Designing a minibinder against a DUF4258 domain-containing protein

The target is a DUF4258 domain-containing protein from Candidatus Woesebacteria.

Target sequence: MFTYTKHALLKKRVLKELGWDINKKLIEKTVSKPIRVDEDLGQIEKVFIANQLVNKKHVLRIVYKKVKNSVVIITFYVARRERYEI

Starting binder sequence: QQQKKEKKMSKEELETLLRTALRRVGETGDEKELDQLMVILLHITADDEDLQEIVQEKFADFLIQNPGFYQEEF

Computed backbone of the complex, before any changes:
Amino acid sequence: MFTYTKHALLKKRVLKELGWDINKKLIEKTVSKPIRVDEDLGQIEKVFIANQLVNKKHVLRIVYKKVKNSVVIITFYVARRERYEI
Amino acid sequence: QQQKKEKKMSKEELETLLRTALRRVGETGDEKELDQLMVILLHITADDEDLQEIVQEKFADFLIQNPGFYQEEF
């Protein structure tokens, strides 16, 4: 029960073209087995950010929300791990 | 035989562009404009990890703060 926004699917395609192969399996594994989950409460509904290392220097961050028995992948990005103390 | 192009955009220029453009997108509510802006900026900043990071984080923050922009394929 993973669904993706149009924005997330477009970003996945663009990042792959730019050399970052962040496929659905990696995204879903990150949500299922993160090293840390952060919460953001600045909105109408609670948003979660799952973190997992993709190499020694980079973390994959998956922004998602929970809807009943489904997870909606809103967006994601790769950042250097030191920015998020991981 | 490849020639690297010198990067022309500074951090300050990118942050100003992002602030201005994302504010306008938030006012118009145009999801297509948001996505087009993202594609352009990801390509423009692809060779600079600092700029790439700024772009990606600003778009993520925008979507977190503007849930109307991520309605989609459930």
């Amino acid at each position: 029960m993973f669904t993706y926004t149009k924005h997330a699917l477009l970003k996945k395609r663009v990042l792959k073209e730019l050399g970052w192969d962040i496929n659905k399996k990696l995204i879903e594994k990150t949500v299922s087995k993160p090293i840390r989950v952060d919460e953001d409460l600045g909105q109408i509904e609670k948003v979660f950010i799952a973190n997992q290392l993709v190499n020694k220097k980079h973390v994959l961050r998956i922004v998602y929300k929970k809807v009943k028995n489904s997870v909606v992948i809103i967006t994601f990005y790769v950042a250097r791990r030191e920015r998020y103390e991981i | 035989q490849q020639q690297k192009k010198e990067k022309k955009m500074s951090k300050e220029e990118l942050e100003t562009l992002l602030r201005t453009a994302l504010r306008r997108v938030g006012e118009t509510g145009d999801e297509k404009e948001l996505d087009q802006l993202m594609v352009i900026l990801l390509h423009i900043t692809a060779d600079d990890e600092d700029l790439q990071e700024i772009v990606q984080e600003k778009f993520a923050d925008f979507l977190i703060q503007n849930p109307g922009f991520y309605q989609e394929e459930f």

Every structure and outcome here comes from computational prediction, with nothing measured in an assay.

The first candidate changes binder aspartate 35 to glutamate. The aspartate, in helix 3, hydrogen-bonds to target His7 and rests against Leu10. With this replacement, predicted affinity holds. Glutamate keeps both contacts and lies more closely against His7, so either length of acid seems to serve. The starting design remains the best design so far.

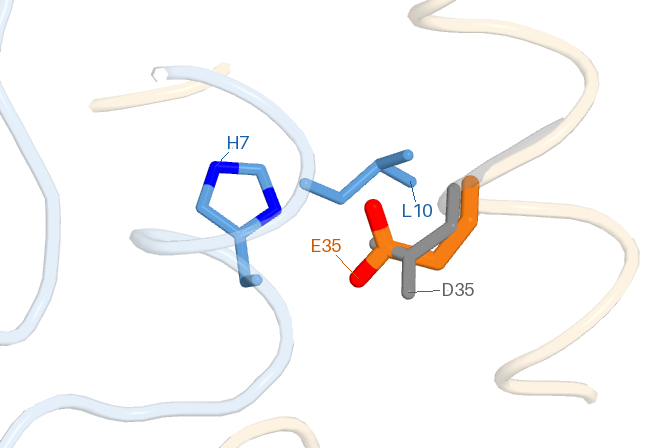
Aspartate 35 to glutamate beside target His7 and Leu10, with the old side chain gray, the new one orange and target residues blue. These views use one predicted model apiece and draw its polar contacts as dashes; only those that persist from model to model count as bonds in the text.

Next comes glutamate 73 to aspartate, in the binder's tail, where the glutamate leans on target Lys6. The modelling suggests unchanged binding, and the replacement is not kept. The shorter acid only grazes target Tyr4, Thr5 and Lys6, so the original contact probably contributes little.

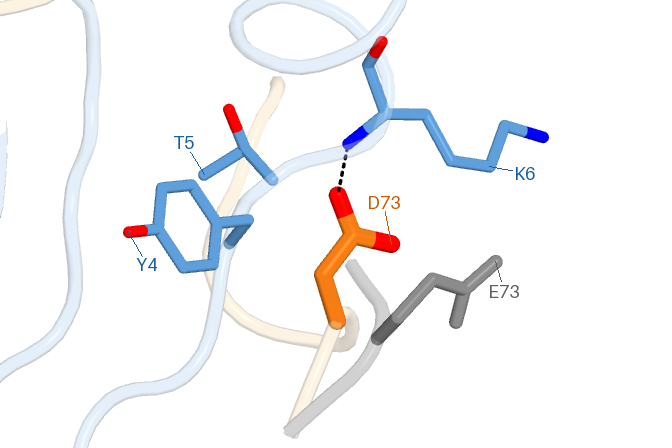
Glutamate 73 to aspartate, with target Tyr4, Thr5 and Lys6.

One candidate pairs binder leucine 34 to isoleucine with isoleucine 64 to valine. The leucine just brushes target His7, while the isoleucine, in helix 4, sits against target Asp40 and Val63. Predicted affinity stays level, and neither replacement is retained. Ile34 has no lasting contact, and Val64 settles against target Val47 instead, apparently an adequate alternative for a small hydrophobic group.

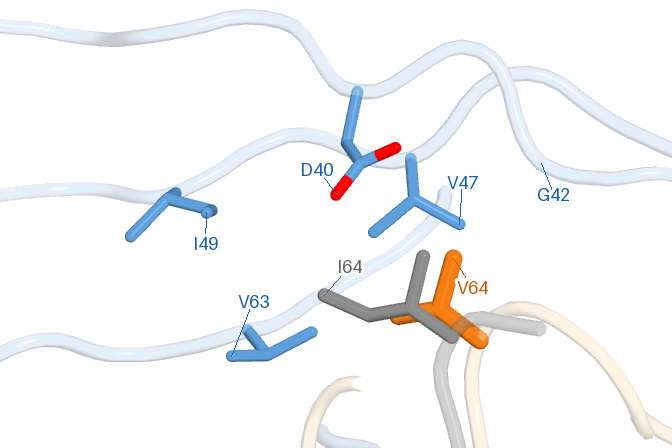
Isoleucine 64 to valine, with target Asp40, Gly42, Val47, Ile49 and Val63.

In the loop between helices 3 and 4, binder alanine 46 to glutamate replaces a methyl group that touches target Leu18. The binder is expected to attach with equal firmness, so alanine stays. Glutamate also meets Leu18, presumably through its hydrocarbon portion, leaving the charge toward water.

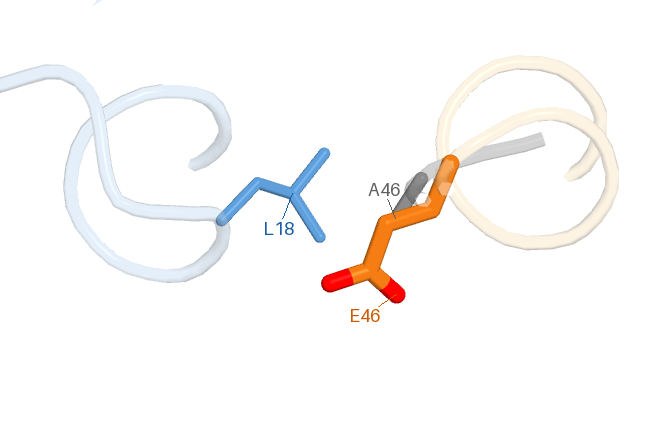
Alanine 46 to glutamate, with target Leu18.

Binder aspartate 50 to tyrosine and leucine 63 to tryptophan come together, both in helix 4. The aspartate forms a salt bridge with target Arg80, and the leucine lies against target His7 and Thr75. This variant is a weaker predicted binder than the best design so far and is dropped. Trp63 adds a hydrogen bond to target His7 and reaches Ile74, but Tyr50 makes no stable contact, and binder His43 and Ala46 leave target Leu18. The lost salt bridge or the indole's bulk could be responsible; the pair does not separate them.

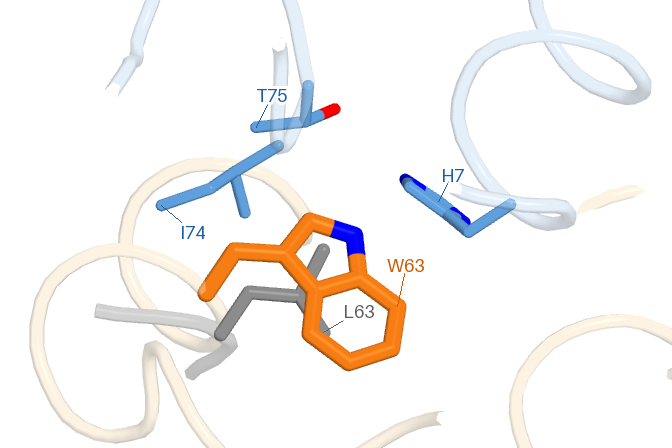
Leucine 63 to tryptophan, with target His7, Ile74 and Thr75.

Binder histidine 43 to tyrosine alters a helix 3 residue that rests on target Leu18. Computed affinity holds, and histidine is retained. Tyrosine keeps Leu18, extends to target Val14 and hydrogen-bonds to Glu17. The contacts do not explain why these additions bring no benefit.

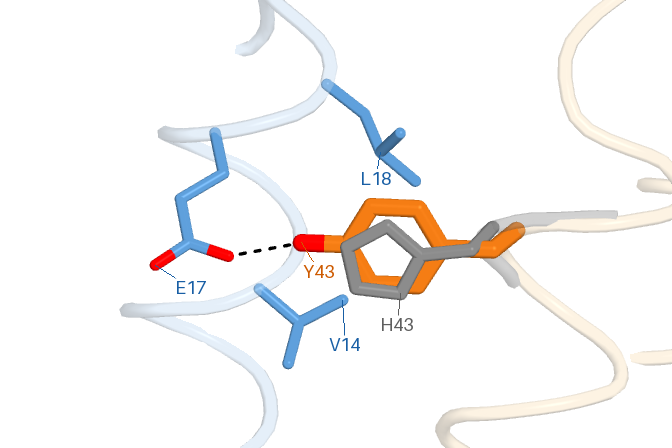
Histidine 43 to tyrosine, with target Val14, Glu17 and Leu18.

Binder leucine 63 to arginine returns to the residue lying against target His7 and Thr75. The calculation suggests poorer binding, so leucine stays. Arginine keeps His7 but loses Thr75, and binder Tyr70 comes away from target Thr5. Taken with the tryptophan candidate, this suggests a site best suited to a medium-sized aliphatic side chain.

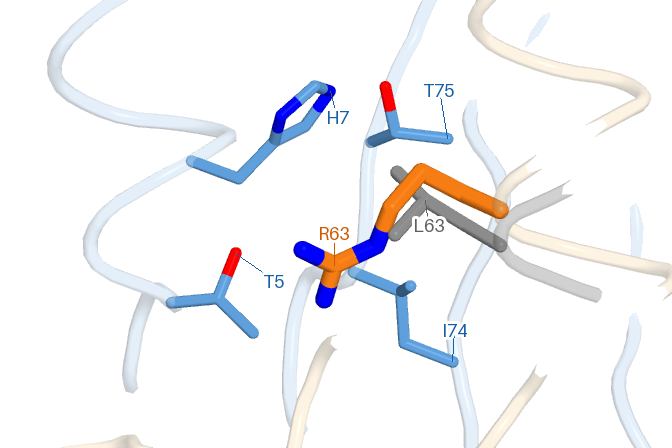
Leucine 63 to arginine, with target Thr5, His7, Ile74 and Thr75.

In the binder's tail, glutamate 73 to aspartate is now combined with phenylalanine 74 to tyrosine. The glutamate contacts target Lys6, and the phenylalanine hardly reaches target Thr3. Predicted affinity stays level, and the pair is set aside. Asp73 moves against target Thr5, while Tyr74 hydrogen-bonds to target Glu45 and Lys65 and lies along Lys65 and Val67. Such bonds at an exposed chain end may barely repay the cost of displacing water and ordering the tail.

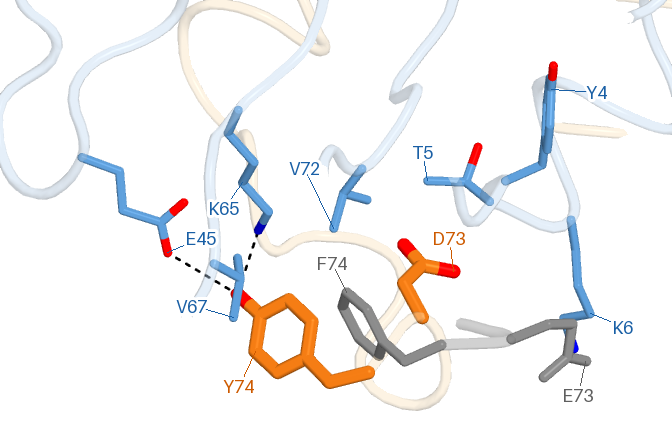
Glutamate 73 to aspartate and phenylalanine 74 to tyrosine, with target Tyr4, Thr5, Lys6, Glu45, Lys65, Val67 and Val72.

Binder glutamate 53 to aspartate shortens an acid in helix 4. The glutamate nestles against target Ala79, Arg80 and Arg83, with a salt bridge to Arg80 and a hydrogen bond to its backbone. Carrying this replacement, the binder is predicted to attach more firmly, and it becomes the best design so far. Aspartate retains the salt bridge and the contacts with Ala79 and Arg83, though it gives up the backbone bond. The gain is not obvious from the contacts, but a shorter side chain may hold the same charge in place with less flexibility to lose.

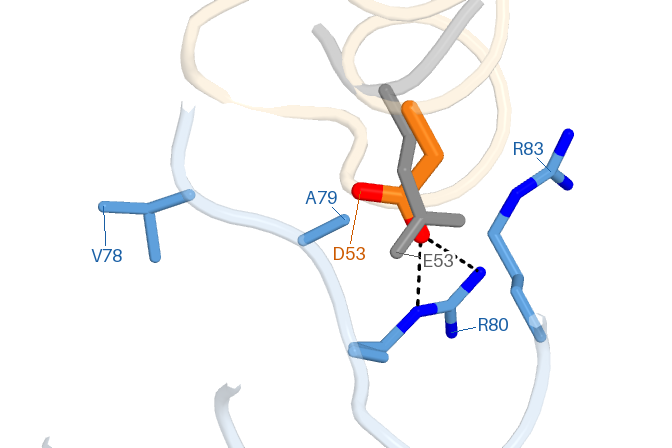
Glutamate 53 to aspartate, with target Val78, Ala79, Arg80 and Arg83.

On this background comes binder tyrosine 70 to glutamate. The tyrosine, in the tail, lies against target Thr5 and Ile74 and hydrogen-bonds to Glu45. The variant is an equivalent binder in the prediction and is not adopted. Glutamate keeps Thr5 and Ile74 and forms a salt bridge with target Lys65, but it also sits near the negative Glu45. Attraction and repulsion may roughly cancel.

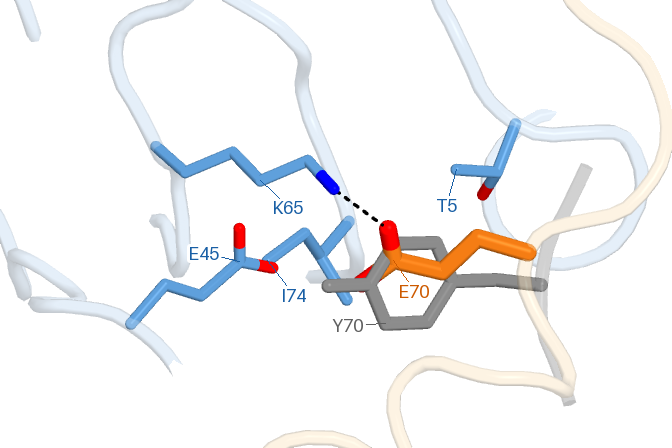
Tyrosine 70 to glutamate, with target Thr5, Glu45, Lys65 and Ile74.

Binder leucine 42 to glutamine changes a helix 3 residue that now presses on target Lys11 and Val14. As a result, predicted affinity decreases, and the replacement is discarded. Glutamine touches the same residues, so the likely cause is chemical: a polar amide is a poor partner for valine and the hydrocarbon stem of lysine.

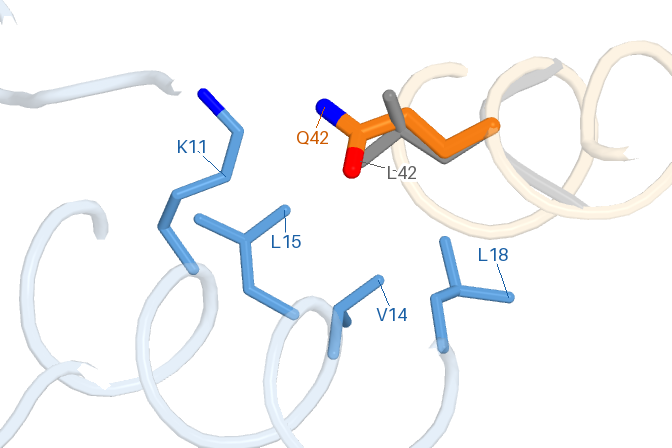
Leucine 42 to glutamine, with target Lys11, Val14, Leu15 and Leu18.

Another candidate combines binder glutamate 57 to asparagine with glutamine 71 to proline. The glutamate, in helix 4, forms a salt bridge with target Arg83 and a hydrogen bond with Tyr84; the glutamine skims target Thr5 and Lys6. Modelling points to poorer binding, and neither is kept. Asn57 preserves the Tyr84 bond and still touches Arg83 but cannot pair charges with it, while Pro71 has no persistent contact. The missing salt bridge is a plausible cause, although proline could also constrain the tail unfavorably.

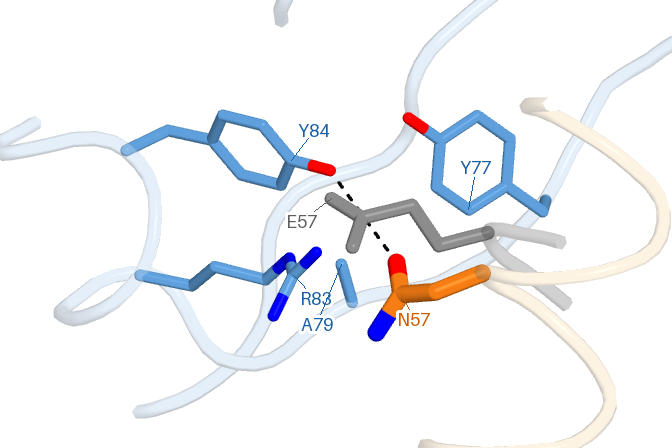
Glutamate 57 to asparagine, with target Tyr77, Ala79, Arg83 and Tyr84.

Binder glutamine 56 to leucine is tried with proline 67 to glutamine. Gln56, in helix 4, hydrogen-bonds to target Lys11 and rests on Tyr77, whereas the proline makes only glancing contact with target Glu45. Predicted affinity falls sharply, and the pair is rejected. Gln67 gains a hydrogen bond to the Glu45 backbone. Leu56 touches Lys11 and Tyr77 but offers the lysine no polar partner, which may be costly, though removing the proline could matter too.

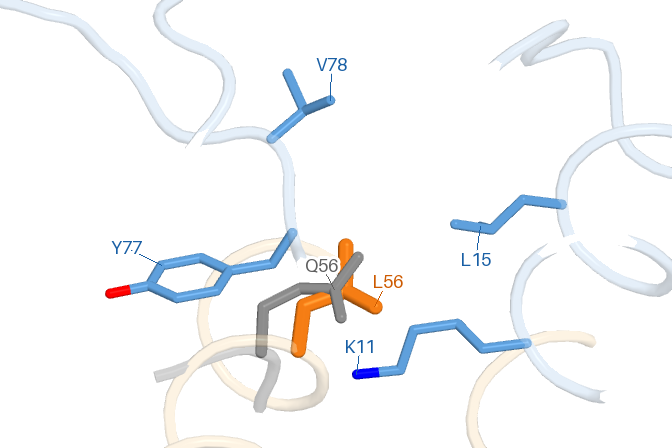
Glutamine 56 to leucine, with target Lys11, Leu15, Tyr77 and Val78.

Binder methionine 38 to arginine replaces a helix 3 side chain fitted against target His7, Leu10 and Lys11. The binder is expected to attach far less firmly, so methionine stays. Arginine scarcely engages these residues, and binder Leu42 and His43 lose target Lys11 and Leu18, respectively. A positive charge beside Lys11 probably spoils a site that favors nonpolar packing.

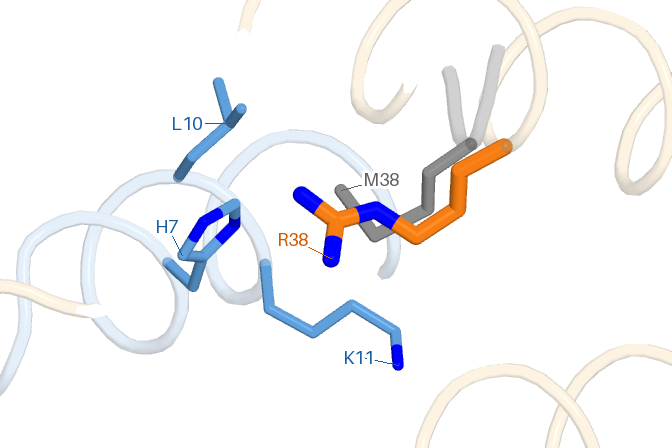
Methionine 38 to arginine, with target His7, Leu10 and Lys11.

Binder leucine 42 to valine is paired with glutamate 73 to aspartate. The leucine contacts target Lys11 and Val14, and Glu73 here makes a backbone-to-backbone hydrogen bond with target Tyr4. This variant is a stronger predicted binder and becomes the best design so far, with both replacements carried forward. Val42 sits against target Val14 and Leu18, binder His43 gains a hydrogen bond to target Glu17, and binder Ala46 regains Leu18. Asp73 only brushes target Thr3 and Lys6. A smaller nonpolar residue may let helix 3 seat better, and Asp73 was neutral earlier, but valine is never tested alone, so the gain belongs to the pair.

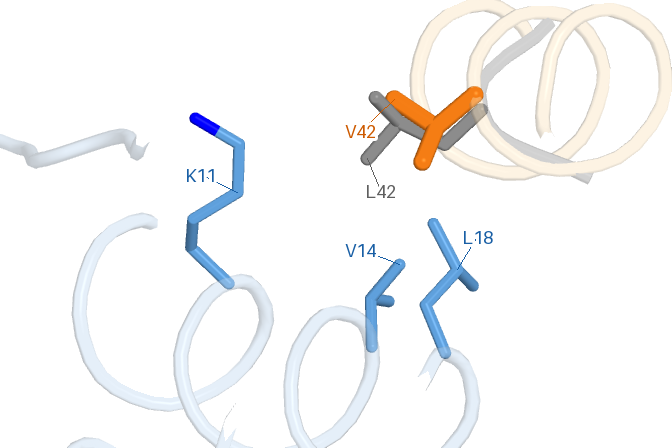
Leucine 42 to valine, with target Lys11, Val14 and Leu18.

Binder glutamine 56 to leucine now accompanies isoleucine 64 to asparagine. The glutamine hydrogen-bonds to target Lys11 and touches Tyr77, and the isoleucine sits against target Asp40, Val47 and Val63. Predicted affinity decreases greatly, and the candidate is abandoned. No reliable binding arrangement emerges, so new contacts cannot be read. Both candidates containing Leu56 fare very poorly, which casts suspicion on it without isolating it; putting a polar asparagine against valines may also hurt.

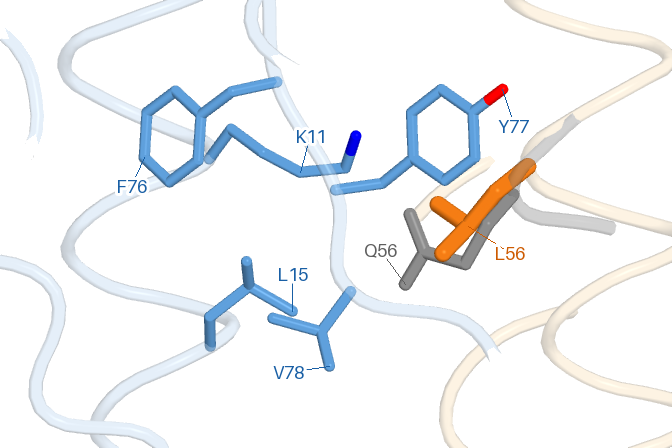
Glutamine 56 to leucine, with the variant laid onto the earlier design's pose beside target Lys11, Leu15, Phe76, Tyr77 and Val78.

Binder leucine 41 to methionine changes a helix 3 residue with no regular contact with the target. The calculation suggests unchanged binding, and leucine stays. Methionine likewise stays clear of the target, which probably explains the indifference.

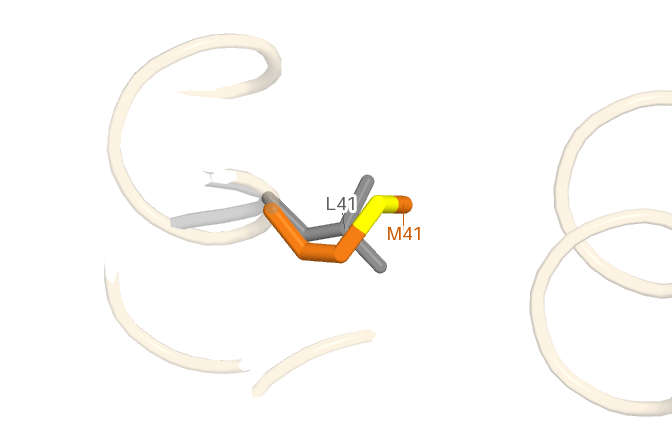
Leucine 41 to methionine, with no target residue close enough to be drawn.

The best design overall carries leucine 42 to valine, glutamate 53 to aspartate and glutamate 73 to aspartate. It is predicted to bind better than the starting design, with a confidently modelled interface.

Final binder sequence: QQQKKEKKMSKEELETLLRTALRRVGETGDEKELDQLMVILVHITADDEDLQDIVQEKFADFLIQNPGFYQEDF

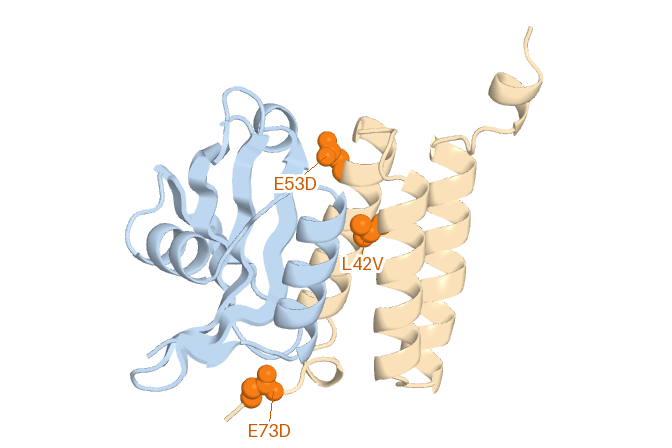
The final complex, with the target pale blue, the binder pale orange and side chains that differ from the start as orange spheres.

The predictions favor a nonpolar face on binder helix 3, with Met38 against target His7, Leu10 and Lys11, and a compact hydrophobic residue at 42 against target Val14 and Leu18. Arginine at 38 and glutamine at 42 are best avoided. On helix 4 they favor acids facing target Arg80 and Arg83, most clearly a short aspartate at 53. Binder Asp50, Glu57 and the hydrogen-bonding Gln56 look worth preserving, though that evidence comes from paired replacements. Further along, the models prefer leucine at binder position 63 to larger or charged side chains, and accept isoleucine or valine at 64 beside the target's valines. Binder positions 35, 41, 43 and 46 and much of the tail tolerate the replacements tried, but extra contacts there bring no predicted gain by themselves. What this target appears to reward is a close fit of modest side chains, with nonpolar groups on its hydrophobic patches and acids at its arginines.